# Designing a minibinder against bacterial cytidine deaminase

The surface this binder covers on bacterial cytidine deaminase centres on a strand near the target's C-terminus, where tyrosines sit among lysines and glutamate. The target's N-terminal loop lies to one side, and a loop carrying lysine and proline to the other.

Target sequence: MDDLIKNSDYSEIYKELKALLKNSYAPYSEFNVAAAVETEDNRYFYGVNVENISYSLTMCAERIAIFNAVVNGYKKFKRVFILSTSAKPTPPCGACRQVISEFEGNPDIIMFTGEGKYYEKKNITELLPLKFDF

Starting binder, 92 residues: GLRKALVIRKLSDEEIENIVNMNIRDAVVMGFDDGPNILVTFVDDEEIIEDLLEEYGDNVELVEVDESEDPYDVAMRYIEAEEERYEAKKNQ

Every structure and outcome here is computed, and nothing is measured. Each mutant makes its substitutions in the running best binder and is compared with it.

## The first helix and its neighbours

What does N21T do to affinity for the target?

Prediction: It leaves it about the same. Asn21, in the binder's first helix, rests against the target's Leu4 and hydrogen bonds to its Ile5 backbone and Arg79. The shorter threonine holds no steady contact, which suggests that these interactions contribute little. The starting design remains the running best.

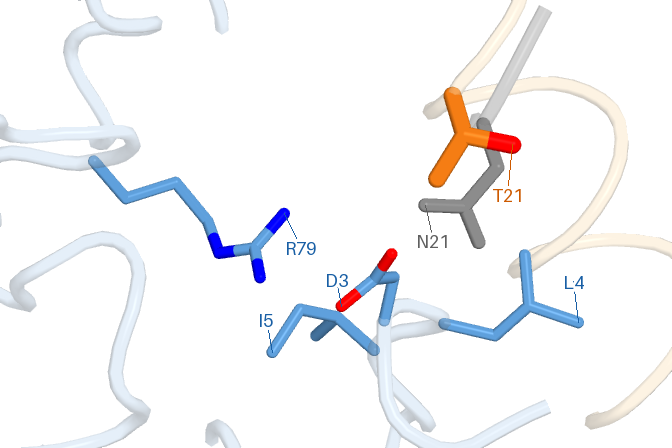
N21T near target Leu4, Ile5 and Arg79, with the old side chain gray, the new one orange and target residues blue. In every panel, a dashed line is a polar contact in that particular model; the description keeps to bonds found in a majority of the models.

Does I16W+V20Y+M76Y bind more poorly than the running best?

Prediction: Yes, far more poorly. In the binder's first helix, Ile16 grazes target Asn7 and Val20 makes a backbone hydrogen bond with target Lys121; Met76, in the third helix, lies against target Tyr118. The mutant has no reliable placement. Its large rings may crowd the interface, though none can be blamed individually.

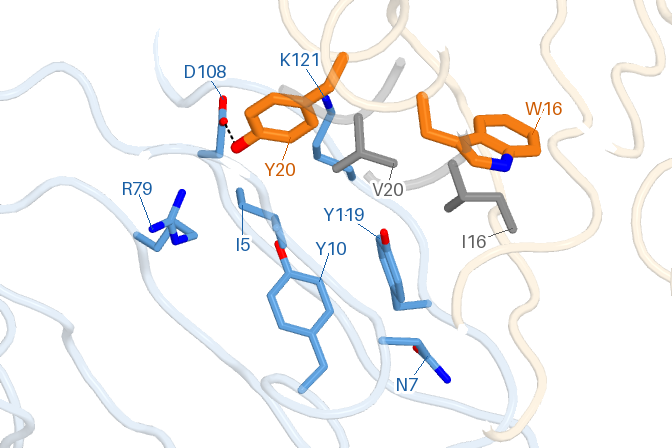
V20Y and I16W near target Asn7, Tyr119 and Lys121.

Should we expect I16V+I79E+E83D to bind worse?

Prediction: Yes, much worse. Binder Ile79 and Glu83 both meet target Tyr118 from the third helix, with Glu83 hydrogen bonding to it and forming a salt bridge with target Lys117. No dependable complex emerges. A charge beside the ring and a shorter acid could both hurt, and trimming binder Ile16 may contribute.

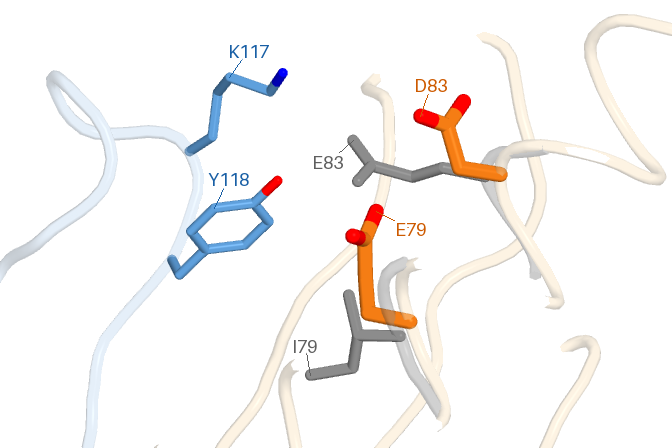
E83D and I79E overlaid on the earlier pose, beside target Lys117 and Tyr118.

Does N21F+A27M+F32Q favour or disfavour binding?

Prediction: It strongly disfavours it. Binder Ala27 pairs its backbone with target Lys121, while Phe32, in a binder loop, nestles among target residues including Asn7, Tyr10 and Tyr119. The mutant's position is uncertain. Losing that ring is a plausible cost, as is added bulk at binder positions 21 and 27.

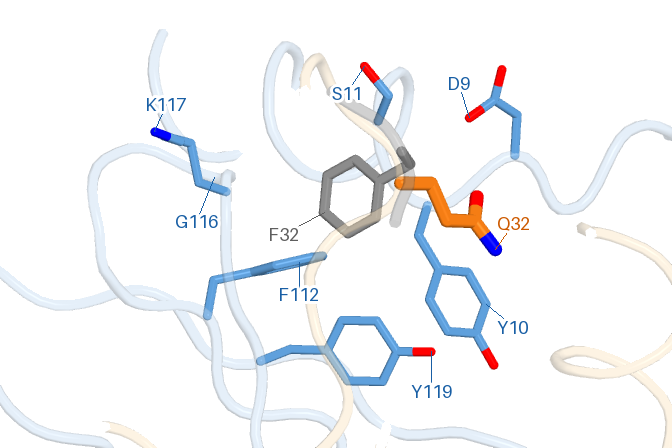
F32Q near target Tyr10, Gly116 and Tyr119.

## The third helix and the loops

How does G31H+Y72L+M76N change affinity?

Prediction: It reduces it sharply, leaving the binding mode unresolved. Binder Gly31 makes a backbone hydrogen bond with target Asn7. Binder Tyr72 lies against the target's Pro89, Thr113 and Glu120, hydrogen bonding to Thr113. Leucine cannot make that bond, asparagine offers target Tyr118 less nonpolar surface than methionine, and histidine restricts the loop. Any could matter.

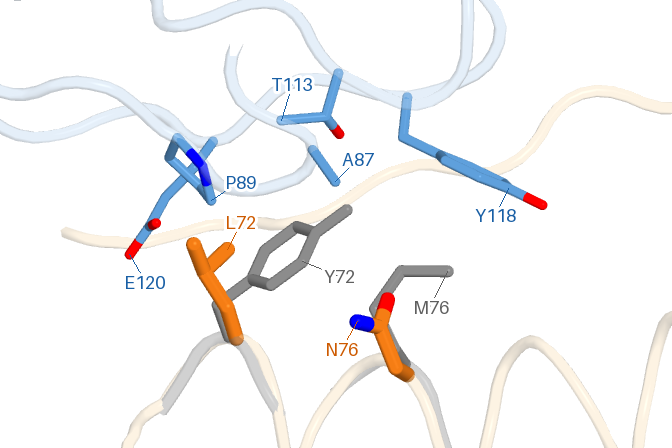
Y72L and M76N overlaid on the earlier pose, near target Pro89, Thr113 and Tyr118.

Is E17Q+A27L+Y72E a poorer binder than the running best?

Prediction: Yes, by a wide margin. Binder Glu17, in the first helix, touches target Lys6 and hydrogen bonds to the backbone of target Asn7. The mutant finds no convincing fit. Glutamine could preserve that bond, so likelier suspects are the bulkier strand residue at 27 and an acid at 72 facing target Glu120.

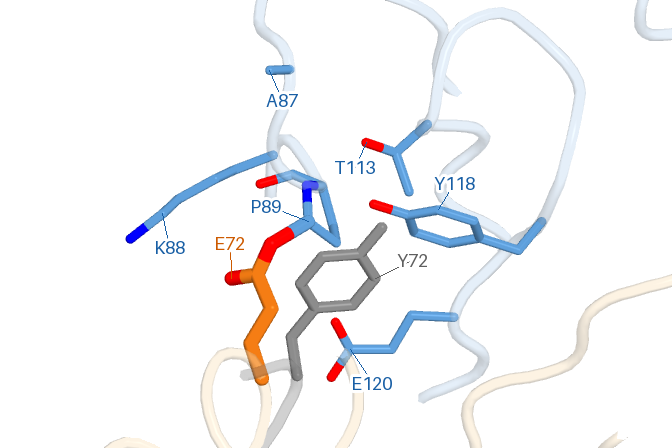
Y72E near target Pro89, Thr113 and Glu120.

In deciding what to keep, should we expect weaker binding from R25Y+D73A+E83H?

Prediction: Yes, far weaker. Binder Arg25 rests on target Glu126 from a loop, while binder Asp73 and Glu83 form salt bridges with target Lys88 and Lys117. Removing both acids may explain the loss, but the mutant's placement is too uncertain to tell.

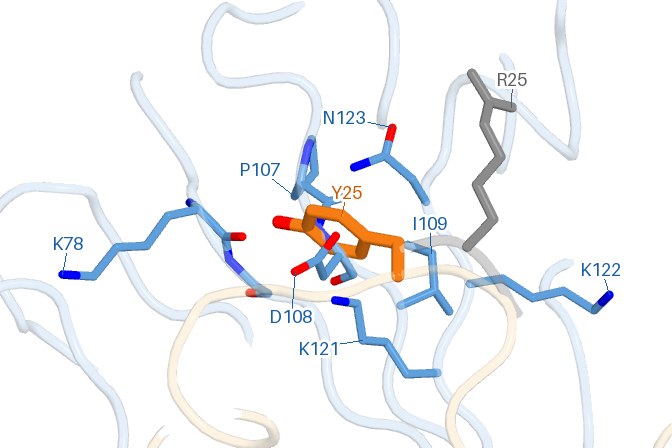
R25Y overlaid on the earlier pose, near target Lys121, Lys122 and Asn123.

Does V20E+D26N+F32H help or hinder binding?

Prediction: It hinders it greatly. Binder Asp26, in the loop before the second strand, forms a salt bridge with target Lys122 while sitting near the like-charged Glu120. Asparagine would remove both attraction and repulsion, and the other substitutions make nonpolar positions polar. With no trustworthy pose, their effects stay entangled.

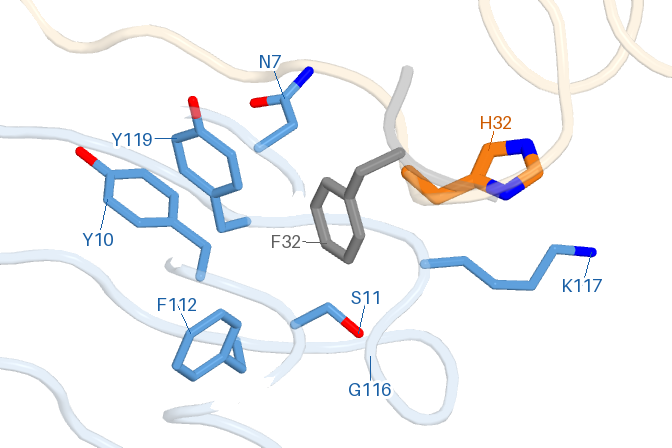
F32H near target Asn7, Tyr10 and Tyr119.

What happens to affinity with E17V+R25D+M30A?

Prediction: It rises greatly, and this mutant becomes the running best. Binder Val17 only brushes target Asn7, giving up the glutamate's hydrogen bond. Asp25 still touches target Glu126, now with a like charge, and Ala30, in the second strand, meets target Tyr118 as methionine did. Binder Asp26 gains contact with target Glu120, while Phe32 loses target Tyr10 and Tyr119.

These contacts do not explain the gain. A smaller residue at 30 might let the strands settle together, but no mutant isolates that change.

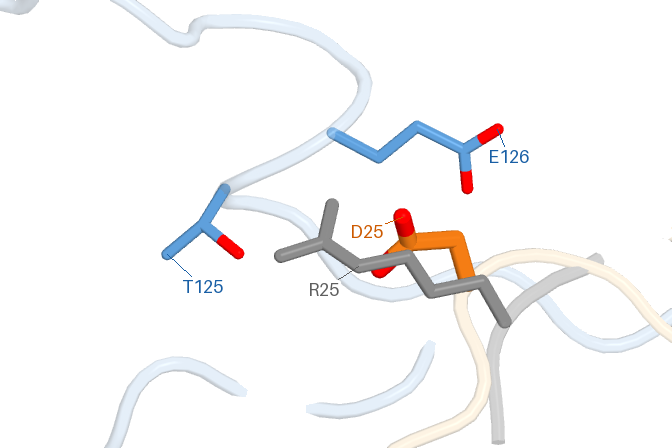
R25D beside target Thr125 and Glu126.

## Around the target's Tyr118 and Thr113

Is binding poorer with E83R than with the running best?

Prediction: Yes, much poorer. Binder Glu83 lies against target Tyr118 and hydrogen bonds to it; with arginine, the complex is no longer well defined. A positive charge near target Lys117 may be unwelcome. Aspartate and histidine also appear in losing combinations, consistent with a need for both glutamate's charge and its reach.

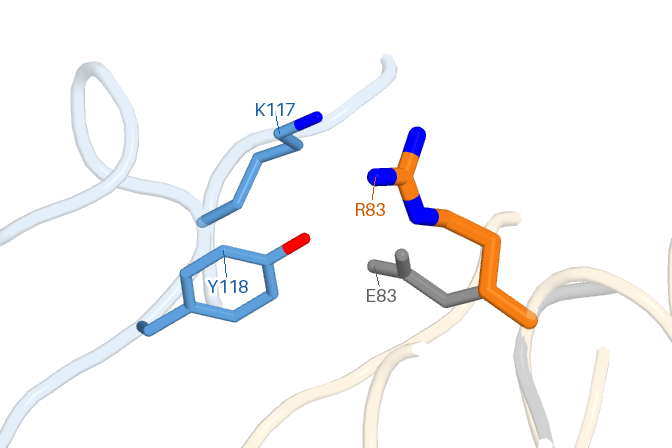
E83R overlaid on the earlier pose, beside target Lys117 and Tyr118.

Should Y72D bind worse than the running best?

Prediction: Yes, far worse, with no credible docking. This lone substitution removes the binder ring that spans target Pro89, Thr113 and Glu120. Aspartate is probably too short to replace its packing or its hydrogen bond to Thr113, and may repel Glu120.

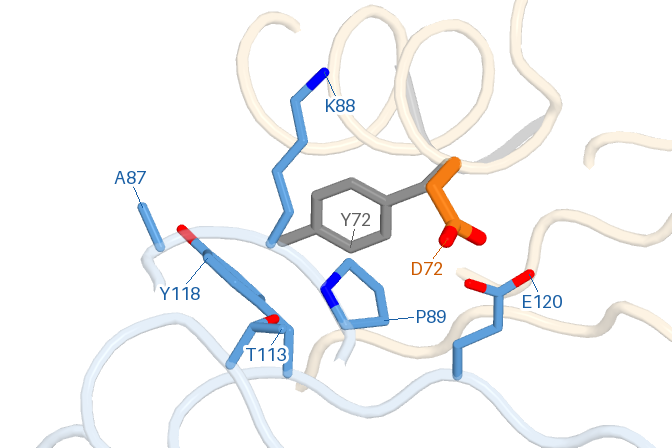
Y72D overlaid on the earlier pose, near target Pro89, Thr113 and Glu120.

Is D33H+D73N+E83D favourable or unfavourable for binding?

Prediction: Very unfavourable, and the mutant cannot be placed reliably. Binder Asp33, in a loop, has no lasting target contact in the running best. Suspicion therefore falls more on neutralising Asp73, the partner of target Lys88, and shortening Glu83, the partner of target Tyr118.

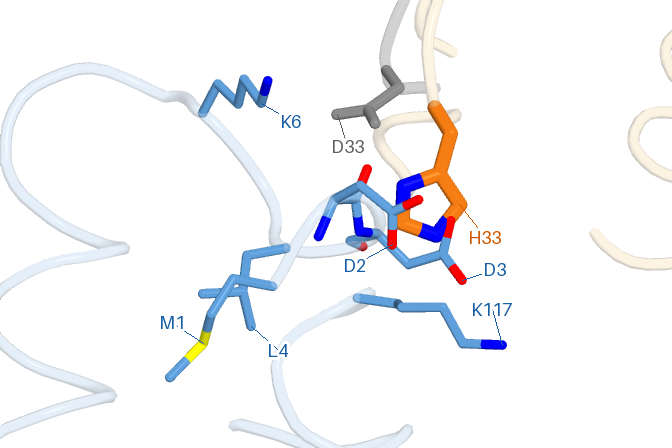
D33H overlaid on the earlier pose, near target Leu4, Lys6 and Lys117.

What does V17E+P71A+Y72F do to affinity?

Prediction: It lowers it steeply, with no settled pose. Binder Val17 and Pro71 only skim target Asn7 and Glu120, respectively. Phenylalanine keeps the ring at 72 but lacks the hydroxyl for bonding to target Thr113. That loss could matter, as could removing a proline that may shape the third helix.

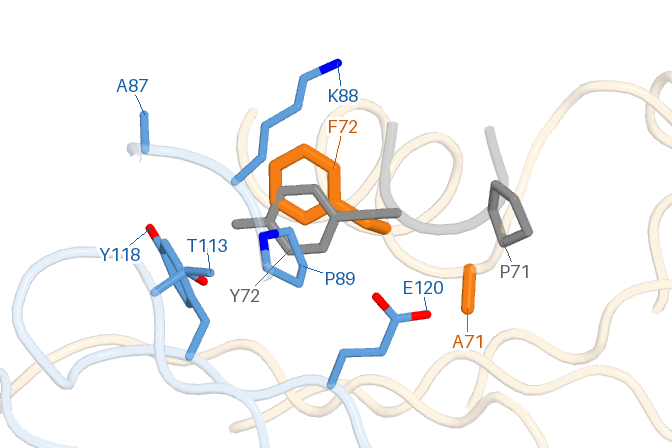
Y72F and P71A overlaid on the earlier pose, near target Pro89, Thr113 and Glu120.

## The second strand and the loop before it

Does A30V bind more weakly than the running best?

Prediction: Yes, far more weakly. Binder Ala30 sits against target Tyr118, and valine leaves the binder's position in doubt. Methionine fits here in the starting design, so size alone is an incomplete explanation. Branching close to the backbone may be what this spot cannot accommodate.

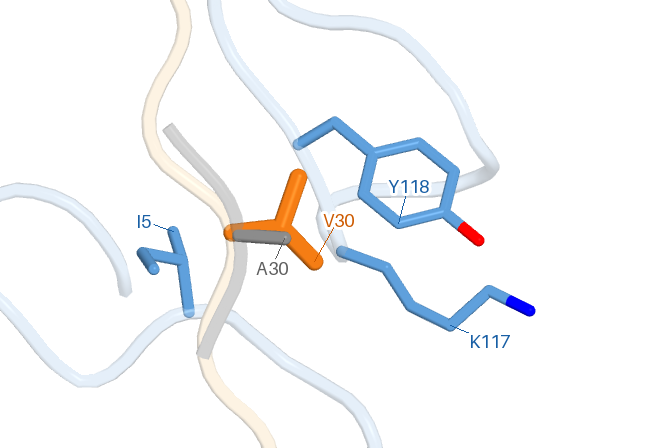
A30V overlaid on the earlier pose, near target Lys117 and Tyr118.

Should we expect V28L to bind worse?

Prediction: Yes, considerably worse. Leucine lies against target Glu120 just as binder Val28 does, and binder Phe32 even gains contacts with target Asn7, Tyr10 and Tyr119. The contacts leave the loss unexplained, although valine's greater preference for strands may play a part.

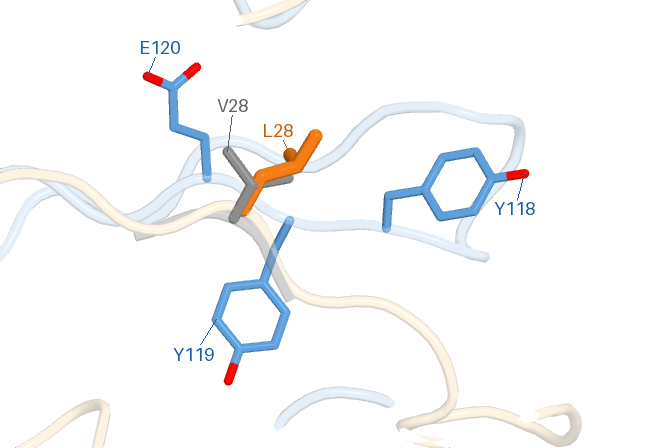
V28L beside target Tyr118, Tyr119 and Glu120.

Does D25K+A30Y+D73S favour or disfavour binding?

Prediction: It heavily disfavours it, and no clear binding mode remains. Lysine at binder position 25 might be expected to suit target Glu126 better than aspartate. Any such benefit could be swamped by forcing a ring against target Tyr118 and losing the salt bridge to target Lys88.

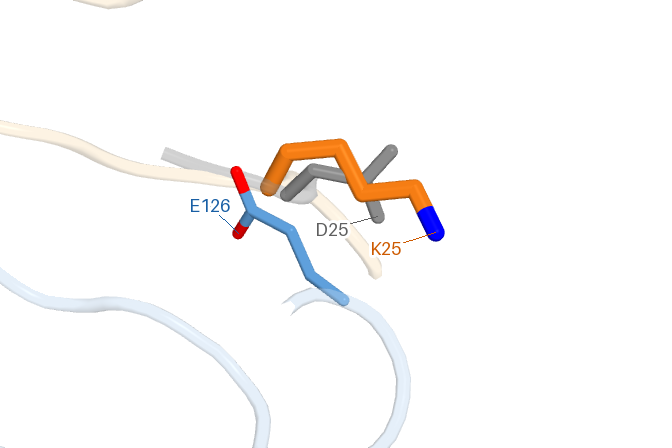
D25K overlaid on the earlier pose, beside target Glu126.

How does A27T affect affinity?

Prediction: It raises it, making this the running best. Threonine keeps the backbone pairing between the binder's second strand and target Lys121. The preceding binder loop adjusts: Asn23 and Asp25 gain backbone hydrogen bonds with Lys121, while Ile24 loses its own and settles against target Asn123. Threonine favours strands, so it may steady this segment and help position the loop.

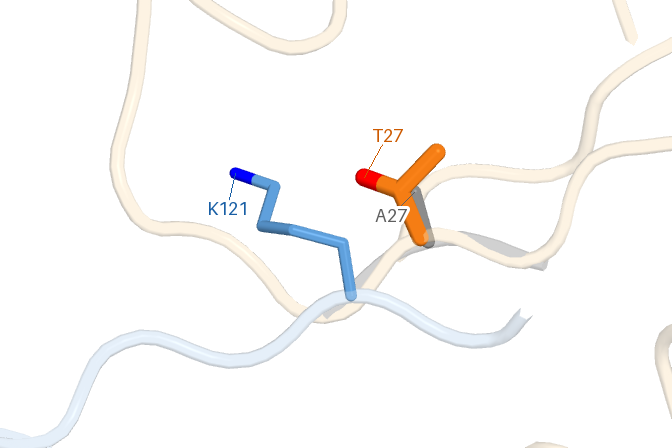
A27T beside target Lys121.

Is D25M a weaker binder than the running best?

Prediction: Yes, much weaker. Binder Asp25 makes a backbone hydrogen bond with target Lys121, which methionine hardly reaches. Binder Val20 also loses its bond to Lys121, and Ile24 leaves target Asn123. New hydrogen bonds from binder Asn21 to target Ile5 and from Thr27 to target Lys122 apparently fail to compensate. Aspartate may help hold the loop's shape.

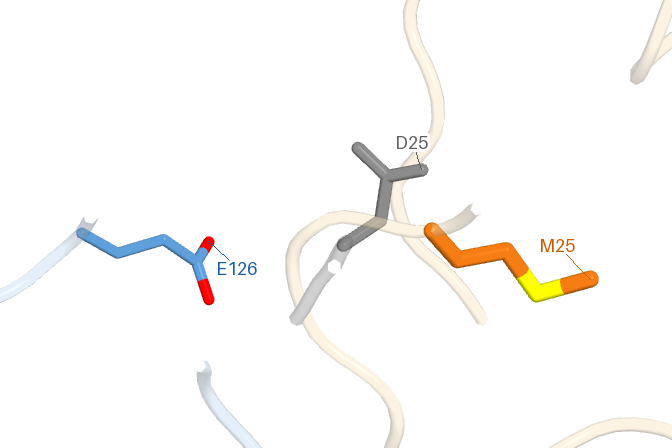
D25M beside target Glu126.

## The target's N-terminal loop

Should I8L+V17E+F32Y bind worse than the running best?

Prediction: No, it should bind better, and it is carried forward. Position 8, in the binder's first strand, has no steady target contact before or after. Binder Val17, by now lying along target Leu4 to Asn7, gives way to a glutamate that hydrogen bonds to Asn7. The ring at 32 shifts away from target Tyr10, Phe112 and Tyr119 to meet Asp3, Leu4 and Tyr118, keeping Lys117.

Binder Asp13 also gains a salt bridge with target Lys6, and Gly31 pairs with that residue's backbone. This rearranged grip may explain the gain, though no single substitution can take the credit.

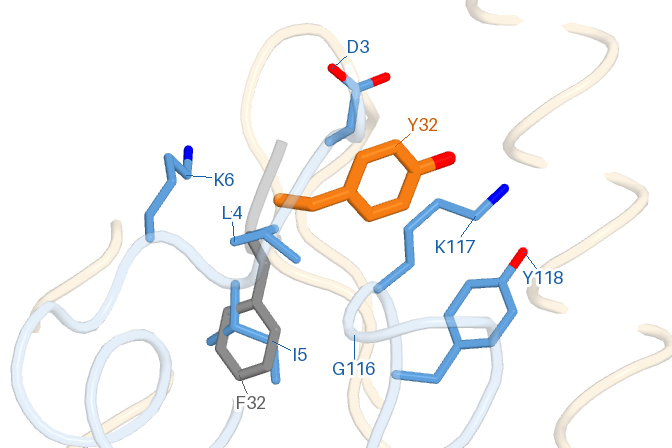
F32Y near target Asp3, Leu4, Lys117 and Tyr118.

## What this surface wants

The last mutant is the best overall, with a confidently modelled interface and far better predicted binding than the start. It carries I8L+R25D+A27T+M30A+F32Y, with position 17 back at glutamate.

Final binder: GLRKALVLRKLSDEEIENIVNMNIDDTVVAGYDDGPNILVTFVDDEEIIEDLLEEYGDNVELVEVDESEDPYDVAMRYIEAEEERYEAKKNQ

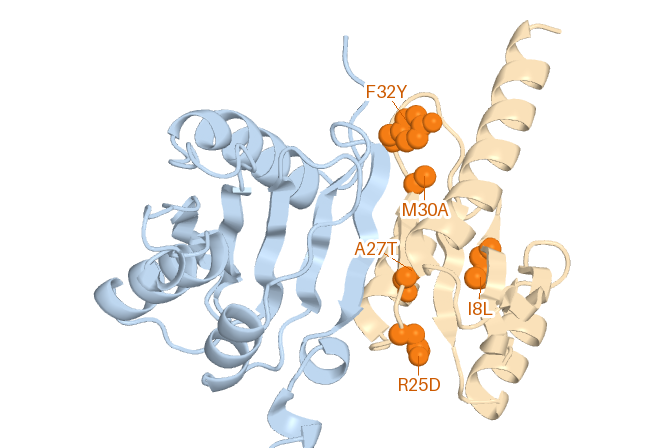
The final complex, with the target pale blue, the binder pale orange and side chains that differ from the start as orange spheres.

The predictions favour a binder strand that pairs with target Tyr119 and Lys121 through the backbones of Val29 and Thr27. Along it, they prefer threonine to alanine at 27, valine to leucine at 28 and alanine to valine at 30. In the preceding loop, Asp25 fares better than methionine despite the nearby target Glu126, and Asp26 supplies a salt bridge to target Lys122.

On the binder's third helix, the favoured pattern is Tyr72 against target Pro89 and Thr113, an acid at 73 for target Lys88, and nonpolar Met76 and Ile79 joining Glu83 around target Tyr118. Only positions 72 and 83 are tested alone. At the target's N-terminal loop, the best model uses binder Asp13, Glu17 and Tyr32, while the contacts of Asn21 appear dispensable.

The clearest things to avoid, by these predictions, are aspartate at 72, arginine at 83, methionine at 25 and even modestly larger side chains like leucine at 28 or valine at 30.